# Mutating a nanobody against a DUF4440 domain protein

The target is a DUF4440 domain-containing protein from a Verrucomicrobiota bacterium.

Target sequence: MPSVAAIAIVLRAKYNRAMLKAISFLLALTAAAFAQDSAKDAAQVWNLEKAYWEYVKTNDLEKYRALWYEDFLGWPYVSSAPIRKDHITDWITANTSKGVKLQSYSIEQLAIRVTGYIAINDYRIKADWATSKTAEVRTDALRITHTWIRTHGTWQILGGMSAPVNADGK

Starting nanobody (the binder), numbered sequentially like the target: QVKLEESGGGLVQAGGSLRLSCAASGSTYSIIYIGWFRQAPGKEREFVADIAGIVDWTYYADSVKGRFTIYRDNYKNTVYLQMNSLKPEDTAVYYCNANAFFSDGPYWGQGTQVTVSS

Here is the predicted structure of the unmutated complex.
Amino acid sequence: MPSVAAIAIVLRAKYNRAMLKAISFLLALTAAAFAQDSAKDAAQVWNLEKAYWEYVKTNDLEKYRALWYEDFLGWPYVSSAPIRKDHITDWITANTSKGVKLQSYSIEQLAIRVTGYIAINDYRIKADWATSKTAEVRTDALRITHTWIRTHGTWQILGGMSAPVNADGK
Amino acid sequence: QVKLEESGGGLVQAGGSLRLSCAASGSTYSIIYIGWFRQAPGKEREFVADIAGIVDWTYYADSVKGRFTIYRDNYKNTVYLQMNSLKPEDTAVYYCNANAFFSDGPYWGQGTQVTVSS
């Protein structure tokens, strides 16, 4: 007849194997869910970058400001010092006040990394500015990095920096 | 606060040249763009040219491109407008203008008269 000790060992071994399989399955499900959420978050951030430049093009400063986190700190190339949210539109009004408007733009997506509620993306932009659709164009070429934060299902710009690029995009 | 003072206006014959100067003082580190507008009698003020505060990116109105050149001397905090091949329609008061971060609006100089005779 098997001992109580032998029965207890067999039950412990059986129990541990079933629990390890359930834990492994649950870990695989959560890993797959995180991978799917990261891909969706990356796509949302890239869509918001396009929205950003559309708001600049249409001069929709209210929607533009809504992209920016209240506690934003960043350093755009046009500024000699870092700025907060209360000055994020200064570079736009510096153009529109002289009748210069964004005519077209092209985004070159270079990199994105999503880590939980933080996303960092890097891109090049060529932005064509002019006083009219038929006027000669000023093309601004920049490298941009943004840090985005997700709060309550909404991504907003937490920080970033821009720098000019030369004619060959370096 | 940024303070702008223009100089170099005057009377010149058509086809002639003139150079305007705009001396900037105060918080010049905050300048995004600095340049020139002009206003002829009975007309609205119009953009002429500007230059970025940090990089040498320039922009010109179509009516002056190829004839006017804007440049700056960062040591003197001064922006120059070289006006060549002047025409009677260039007759106006020329105002230095700067847009800056951390300000409630653009800064303007007092203006300098440019008169181009036929």
């Amino acid at each position: 007849m098997p001992s109580v000790a032998a029965i207890a060992i067999v039950l412990r071994a059986k129990y541990n194997r079933a629990m390890l399989k359930a834990i492994s399955f649950l870990l695989a499900l959560t890993a797959a869910a995180f991978a799917q959420d990261s891909a969706k978050d990356a796509a949302q951030v890239w869509n918001l970058e396009k929205a950003y430049w559309e708001y600049v093009k249409t001069n929709d400063l209210e929607k533009y400001r809504a992209l920016w986190y209240e506690d934003f700190l960043g350093w755009p190339y046009v500024s000699s010092a870092p700025i907060r949210k209360d000055h994020i539109t200064d570079w736009i009004t510096a153009n529109t006040s002289k009748g210069v408007k964004l005519q077209s733009y092209s985004i070159e997506q270079l990199a994105i990394r999503v880590t939980g509620y933080i996303a960092i993306n890097d891109y090049r932009i060529k932005a064509d500015w002019a006083t009219s659709k038929t006027a000669e164009v000023r093309t601004d070429a920049l490298r941009i990095t943004h840090t985005w934060i997700r709060t309550h299902g909404t991504w907003q710009i937490l920080g970033g920096m821009s720098a000019p690029v030369n004619a060959d995009g370096k | 606060q940024v303070k702008l003072e223009e100089s170099g206006g005057g009377l010149v014959q058509a086809g002639g040249s003139l150079r305007l100067s705009c001396a900037a003082s105060g918080s010049t580190y905050s300048i995004i763009y600095i340049g020139w507008f002009r206003q002829a009698p009975g007309k609205e003020r119009e953009f002429v040219a500007d230059i970025a505060g940090i990089v040498d990116w320039t922009y010109y109105a179509d009516s002056v491109k190829g004839r006017f050149t804007i440049y700056r001397d960062n040591y003197k905090n001064t922006v120059y407008l070289q006006m060549n091949s002047l025409k009677p329609e260039d007759t106006a008061v020329y105002y230095c203008n700067a847009n800056a971060f951390f300000s409630d609006g653009p800064y303007w100089g007092q203006g300098t008269q440019v008169t181009v005779s036929s």

All structures and binding outcomes here come from computation, and none has been measured.

## Design 1

What does p.Asn99Ile, in the binder's CDR3, do to the starting design?

Prediction: Predicted affinity decreases. Asn99 rests against target Ala94, whereas the isoleucine variant cannot be placed reliably on the target. A branched, nonpolar side chain may suit this site less well than an amide.

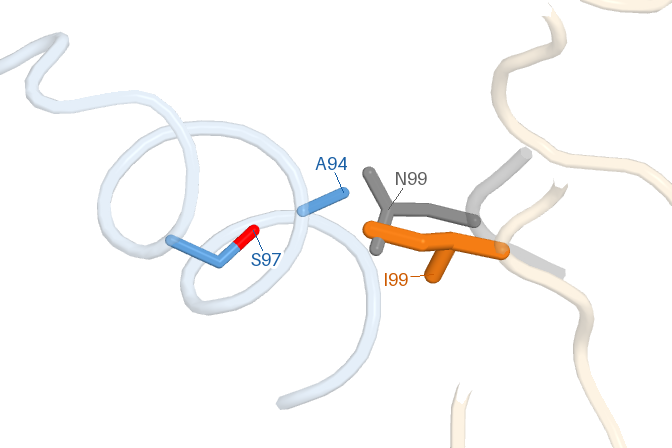
The p.Asn99Ile site beside target Ala94 and Ser97, with the old side chain gray, the new one orange and target residues blue. Each close-up shows one of several predicted models, with close polar atoms joined by dashes; only those that persist from model to model count as bonds in the text.

## Design 2

How does p.Phe101Ile, also in CDR3, compare with the working design, the best so far?

Prediction: Predicted affinity is about the same. Isoleucine keeps the ring's contacts with target Ser79, Ile83 and Asp90 but loses Val78. A smaller hydrophobic group apparently suffices here, although it is not adopted.

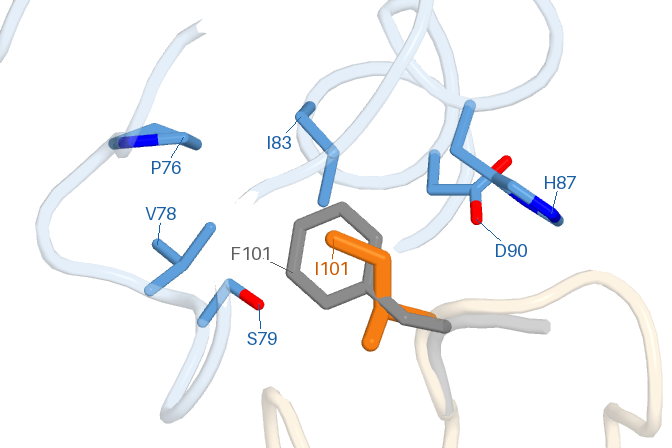
The p.Phe101Ile site with target Pro76, Val78, Ser79, Ile83, His87 and Asp90.

## Design 3

What follows from p.Asp50Ser in CDR2?

Prediction: The mutation is predicted to be damaging. Asp50 forms a salt bridge with target Lys98, which neutral serine cannot do. That loss is a plausible cause, though the variant's binding position is uncertain.

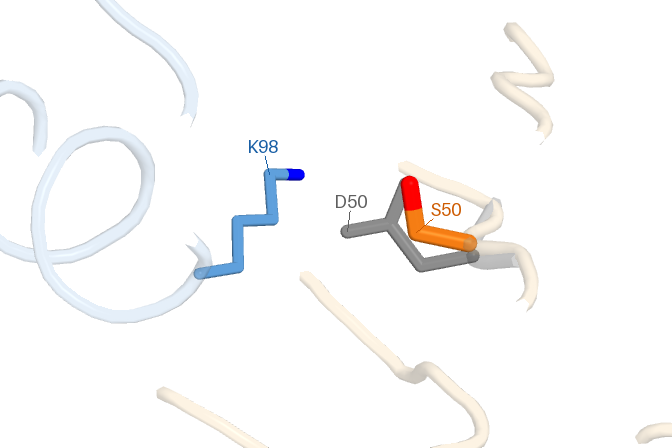
The p.Asp50Ser variant laid onto the earlier design's pose, near target Lys98.

## Design 4

What happens with p.Asn99Asp in CDR3?

Prediction: Predicted affinity is lower, and no dependable complex emerges. Aspartate resembles asparagine in size but adds charge and cannot donate a hydrogen bond. Together with the isoleucine result, this suggests a preference for a neutral amide beside target Ala94.

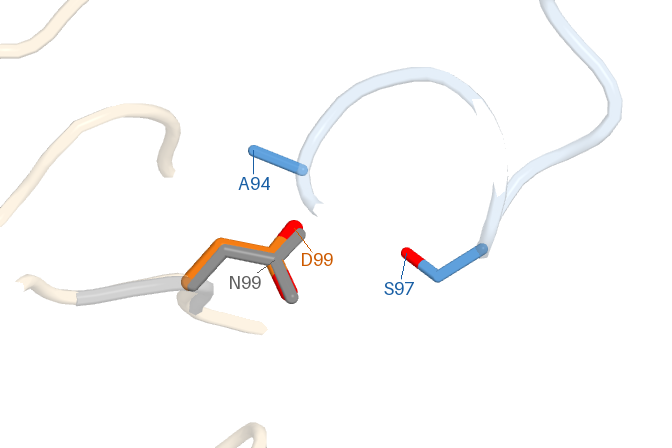
The p.Asn99Asp site with target Ala94 and Ser97.

## Design 5

How does p.Asp50Glu in CDR2 fare?

Prediction: Predicted affinity decreases, with no trustworthy pose. Glutamate keeps the negative charge but extends it by a methylene group. Since serine also fares worse, pairing with target Lys98 probably depends on reach as well as charge.

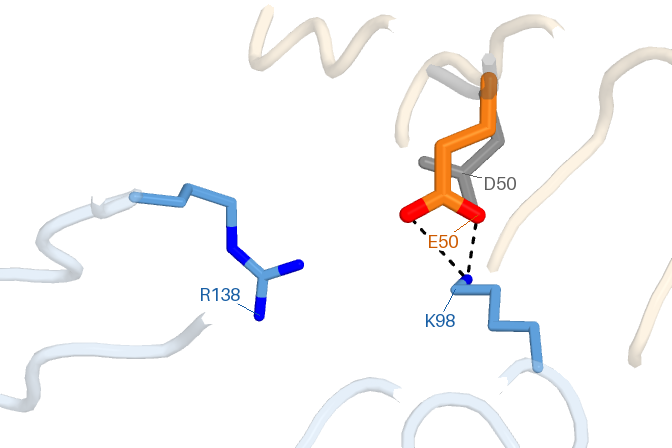
The p.Asp50Glu site with target Lys98 and Arg138.

## Design 6

What is the effect of p.Ser30Thr in CDR1?

Prediction: Predicted affinity increases, and Thr30 enters the working design. Threonine keeps the hydroxyl and adds a methyl group, but either residue only grazes target Ser80, so the contacts do not explain the gain.

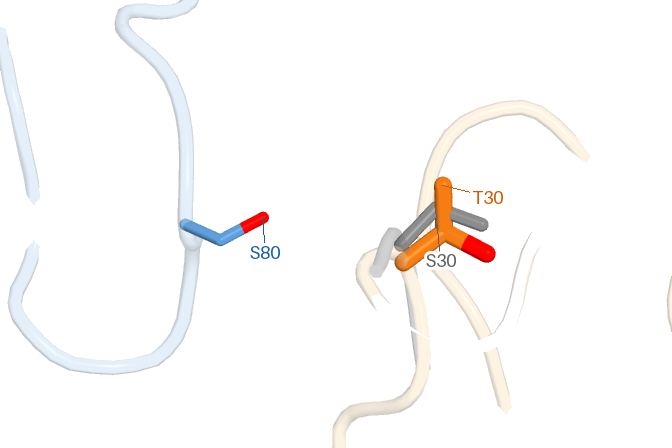
The p.Ser30Thr site near target Ser80.

## Design 7

What does p.Ile54Trp in CDR2 do?

Prediction: It is predicted to be damaging, so Ile54 stays. Isoleucine lies against the target loop at Val78, Ser79 and Ser80, while the tryptophan variant has no reliable placement. With its present neighbors, position 54 may struggle to accommodate a large ring.

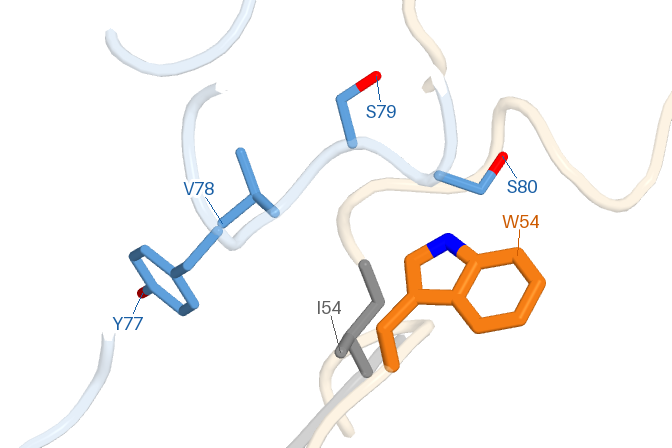
The p.Ile54Trp site with target Tyr77, Val78, Ser79 and Ser80.

## Design 8

How does the binder respond to p.Ala52Asn in CDR2?

Prediction: Predicted affinity is much higher, and Asn52 joins the working design. Alanine makes no lasting target contact, whereas asparagine hydrogen-bonds to target Tyr77. Binder Ile54 also comes to lie against Tyr77, as binder Trp57 loses that contact. The amide seems to supply a polar anchor that a methyl group cannot.

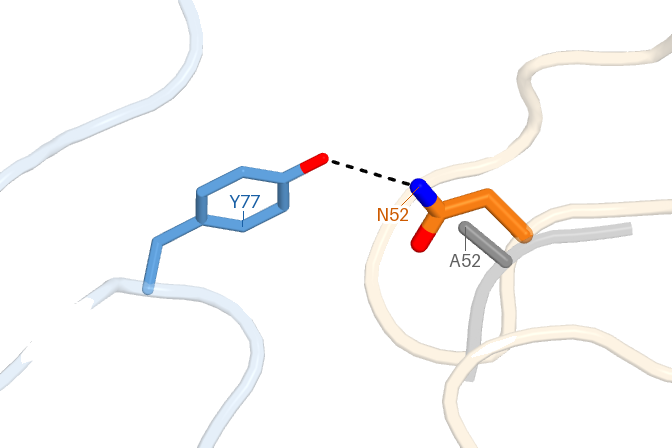
The p.Ala52Asn site with target Tyr77.

## Design 9

What comes of p.Tyr33Phe in CDR1?

Prediction: Predicted affinity decreases, and Tyr33 is retained. Either ring sits against target Ala94, Asn95, Lys98 and Arg138, but only tyrosine hydrogen-bonds to Asn95 and Arg138. With the packing preserved, the missing hydroxyl is the likely cause.

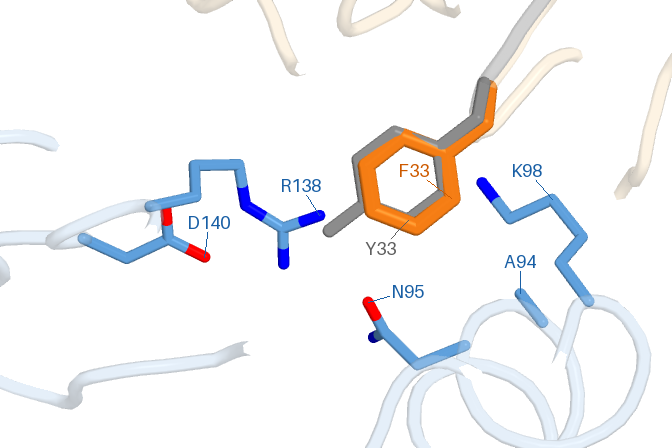
The p.Tyr33Phe site with target Ala94, Asn95, Lys98, Arg138 and Asp140.

## Design 10

What happens with p.Phe101Arg in CDR3?

Prediction: Predicted affinity decreases sharply, and the pose becomes uncertain. Phe101 nestles among target Val78, Ser79, Ile83, His87 and Asp90. Although Asp90 might seem a natural partner for arginine, this partly nonpolar site appears to prefer a hydrophobic group, consistent with its tolerance of isoleucine.

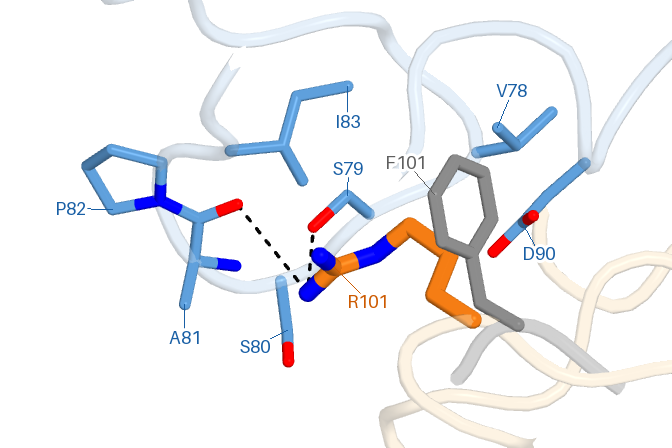
The p.Phe101Arg site with target Val78, Ser79, Ser80, Ala81, Pro82, Ile83 and Asp90.

## Design 11

How does p.Tyr59Ser/p.Phe101Tyr, spanning CDR2 and CDR3, compare?

Prediction: The pair is predicted to be very damaging. Tyr59 lies against target Val100, Thr131, Val137 and Arg138 and hydrogen-bonds to the backbone of Thr131 and Glu136. Serine replaces all this with a hydrogen bond to Arg138, while Tyr101 keeps phenylalanine's contacts.

Elsewhere, binder Ile32 and Asp50 gain packing, but binder Tyr33 and Asp62 lose hydrogen bonds to target Asn95 and the Glu136 backbone, respectively. The contacts point toward position 59, though neither mutation is tested alone.

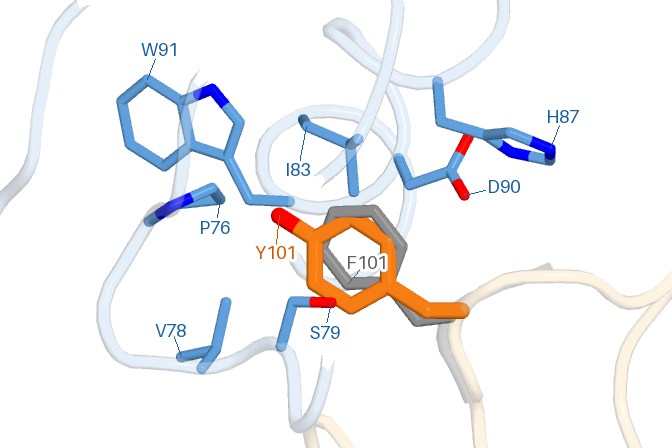
The p.Phe101Tyr site with target Pro76, Val78, Ser79, Ile83, His87, Asp90 and Trp91.

## Design 12

What does p.Gly53Ala/p.Ile54Trp do in CDR2?

Prediction: The pair is predicted to be advantageous, and both mutations enter the working design. Ile54 at this stage touches target Tyr77 and Val78. Tryptophan extends the contact to Ser79 and Ser80 and hydrogen-bonds to the Val78 backbone. Position 53 has no persistent target contact before or after.

Tryptophan fares worse in Design 7, which lacks both Asn52 and Ala53. These neighbors may shape the loop to accommodate it, but the gain cannot be assigned to either mutation alone.

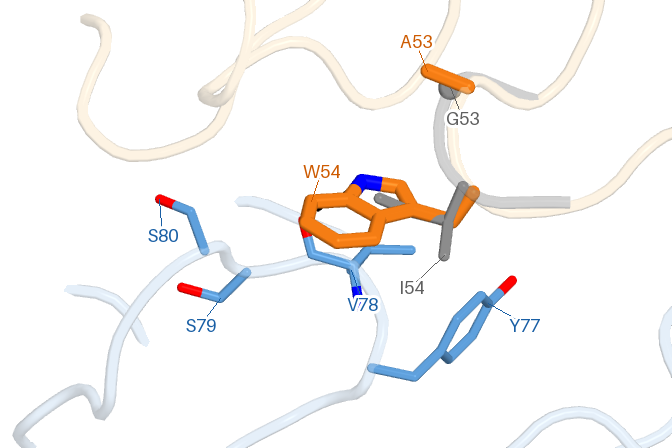
The p.Gly53Ala/p.Ile54Trp sites with target Tyr77, Val78, Ser79 and Ser80.

## Design 13

What is the effect of p.Trp54Val in CDR2?

Prediction: It is predicted to be tolerated, with little change, and Trp54 stays. Valine still touches target Tyr77 and Val78 but gives up Ser79, Ser80 and the backbone hydrogen bond. Binder Trp57 also loses target Leu142. Tryptophan's extra contacts therefore seem dispensable, a caution against crediting them for the preceding gain.

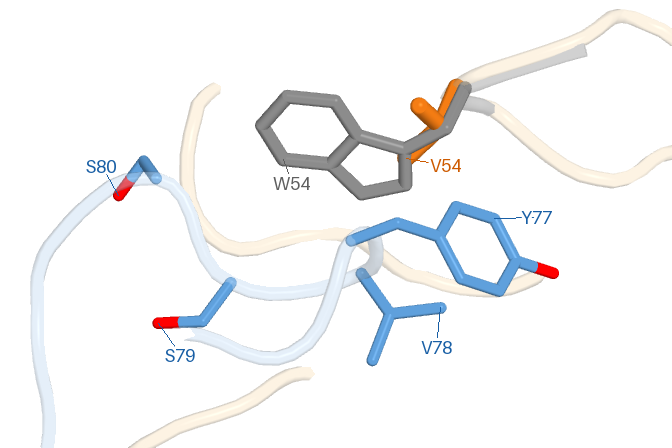
The p.Trp54Val site with target Tyr77, Val78, Ser79 and Ser80.

## Design 14

What follows from p.Thr58Tyr in CDR2?

Prediction: Predicted affinity is far lower. Threonine and tyrosine alike only brush target Arg138, and binder framework residue Phe47 loses contact with target Thr131. These small changes leave the size of the drop unexplained, though the bulky ring might disturb neighboring binder residues.

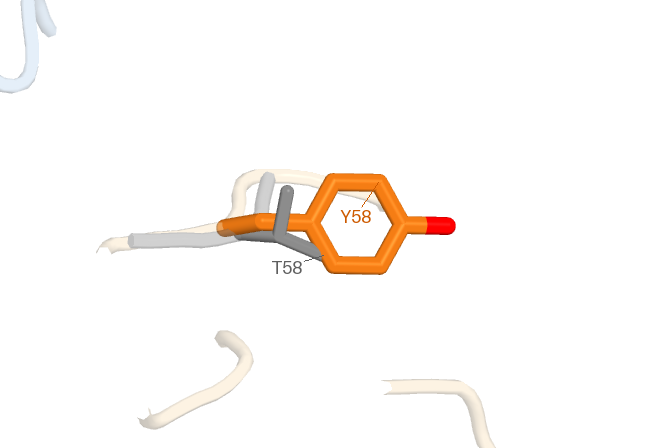
The p.Thr58Tyr site, with no target residue close enough to be drawn.

## Design 15

How does p.Asn52Ile/p.Trp54Val in CDR2 fare?

Prediction: Predicted affinity decreases steeply, and the binder has no dependable placement. Because Val54 alone is tolerated in the same working design, Ile52 is the likely cause. Like the original alanine, its side chain cannot make asparagine's hydrogen bond to target Tyr77.

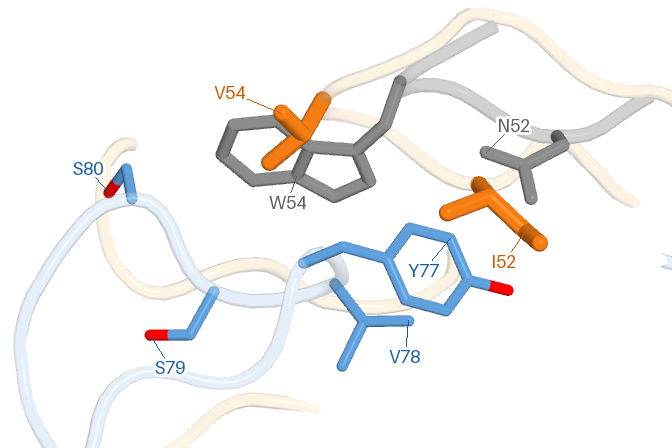
The p.Asn52Ile/p.Trp54Val sites with target Tyr77, Val78, Ser79 and Ser80.

## Design 16

What comes of p.Asn52His/p.Phe101Leu, in CDR2 and CDR3?

Prediction: Predicted affinity is much lower, with no reliable pose. Histidine can form hydrogen bonds, but its ring may not meet target Tyr77 as asparagine does. Leucine stays hydrophobic but changes the shape presented to the target patch around Pro76, Val78 and Ile83. The earlier tolerance of Ile101 casts some suspicion on His52 without isolating it.

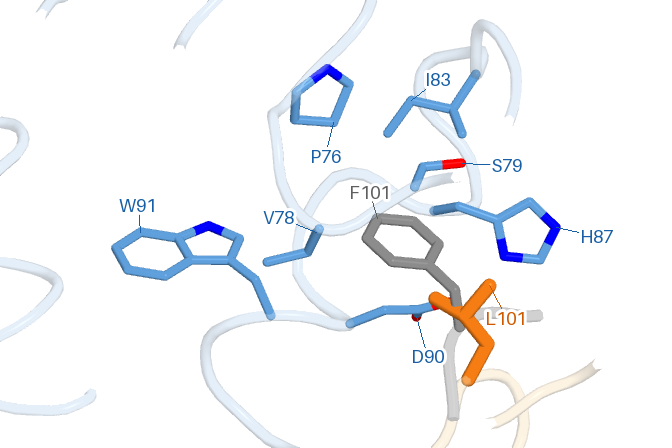
The p.Phe101Leu site with target Pro76, Val78, Ser79, Ile83, His87, Asp90 and Trp91.

## Design 17

What happens with p.Tyr33Ile/p.Phe101His, in CDR1 and CDR3?

Prediction: The combination is predicted to be severely damaging, and its binding position is unresolved. Isoleucine lacks the ring and hydroxyl with which Tyr33 engages target Asn95 and Arg138. Histidine brings polarity to the site beside target Val78 and Ile83. Either change, or both, could be responsible.

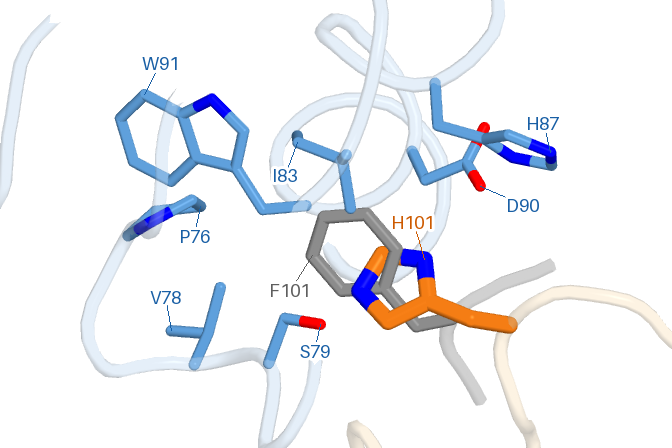
The p.Phe101His site with target Pro76, Val78, Ser79, Ile83, His87, Asp90 and Trp91.

## Design 18

What does p.Asn99Arg/p.Ser103Val do in CDR3?

Prediction: Predicted affinity decreases greatly. Arginine preserves the contact with target Ala94 and the hydrogen bond to Ser97 that Asn99 now makes, while Val103 loses serine's glancing contact with target Asp90. Binder Tyr29 gains packing against target Ser80, but binder Tyr33 loses its packing on target Lys98 and Arg138 and its hydrogen bond to Arg138. That indirect disruption may explain the drop, though the mutations' effects cannot be separated.

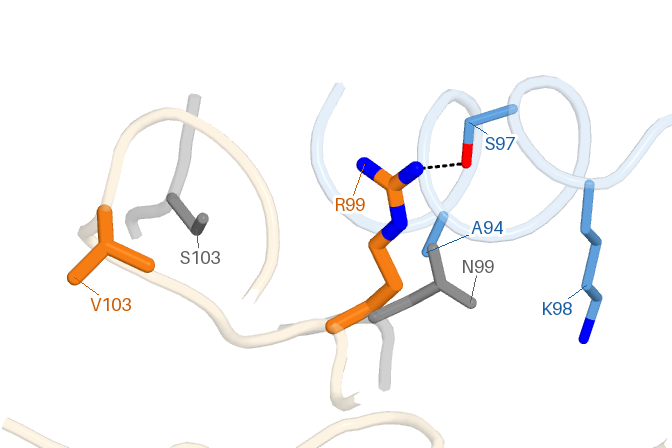
The p.Asn99Arg/p.Ser103Val sites with target Ala94, Ser97 and Lys98.

## The final design

Design 12 is the best overall. It carries p.Ser30Thr/p.Ala52Asn/p.Gly53Ala/p.Ile54Trp, its interface is modelled with confidence, and its predicted affinity is far higher than that of the starting nanobody.

Final sequence: QVKLEESGGGLVQAGGSLRLSCAASGSTYTIIYIGWFRQAPGKEREFVADINAWVDWTYYADSVKGRFTIYRDNYKNTVYLQMNSLKPEDTAVYYCNANAFFSDGPYWGQGTQVTVSS

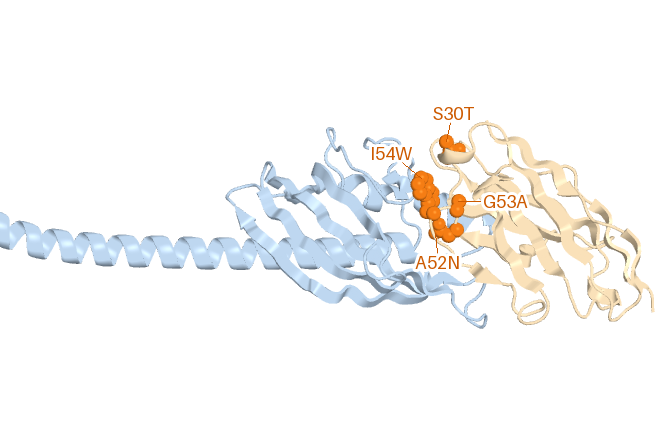
The whole final complex, with the target pale blue, the binder pale orange and side chains that differ from the start as orange spheres.

## What this target wants from a binder

Along the target loop from Pro76 to Ile83, the predictions favor a small polar anchor amid hydrophobic packing. Binder Asn52 supplies the hydrogen bond to target Tyr77. With Asn52 and Ala53 in place, position 54 accepts tryptophan or valine. Position 101 suits phenylalanine, with isoleucine tolerated in the starting design. Thr30 is also favored, for reasons the contacts leave open.

Around the target helix bearing Ala94, the predictions favor precisely placed polar groups: the binder's Tyr33 hydroxyl for target Asn95 and Arg138, its short, acidic Asp50 for Lys98, and its neutral Asn99 beside Ala94 and Ser97.

Binder Tyr59 appears worth keeping for its packing and its hydrogen bonds to the backbone of target Thr131 and Glu136. Binder Trp57 against target Leu142 and Pro164, binder Phe102 against Ile83 and His87, and the salt bridge from binder Lys65 to Glu136 also carry the modelled interface, although substitutions there are untested.

The predictions argue against removing the hydroxyl at binder position 33, changing the charge or length at 50, placing a nonpolar residue at 52, or introducing tyrosine at 58, isoleucine or aspartate at 99, or arginine at 101.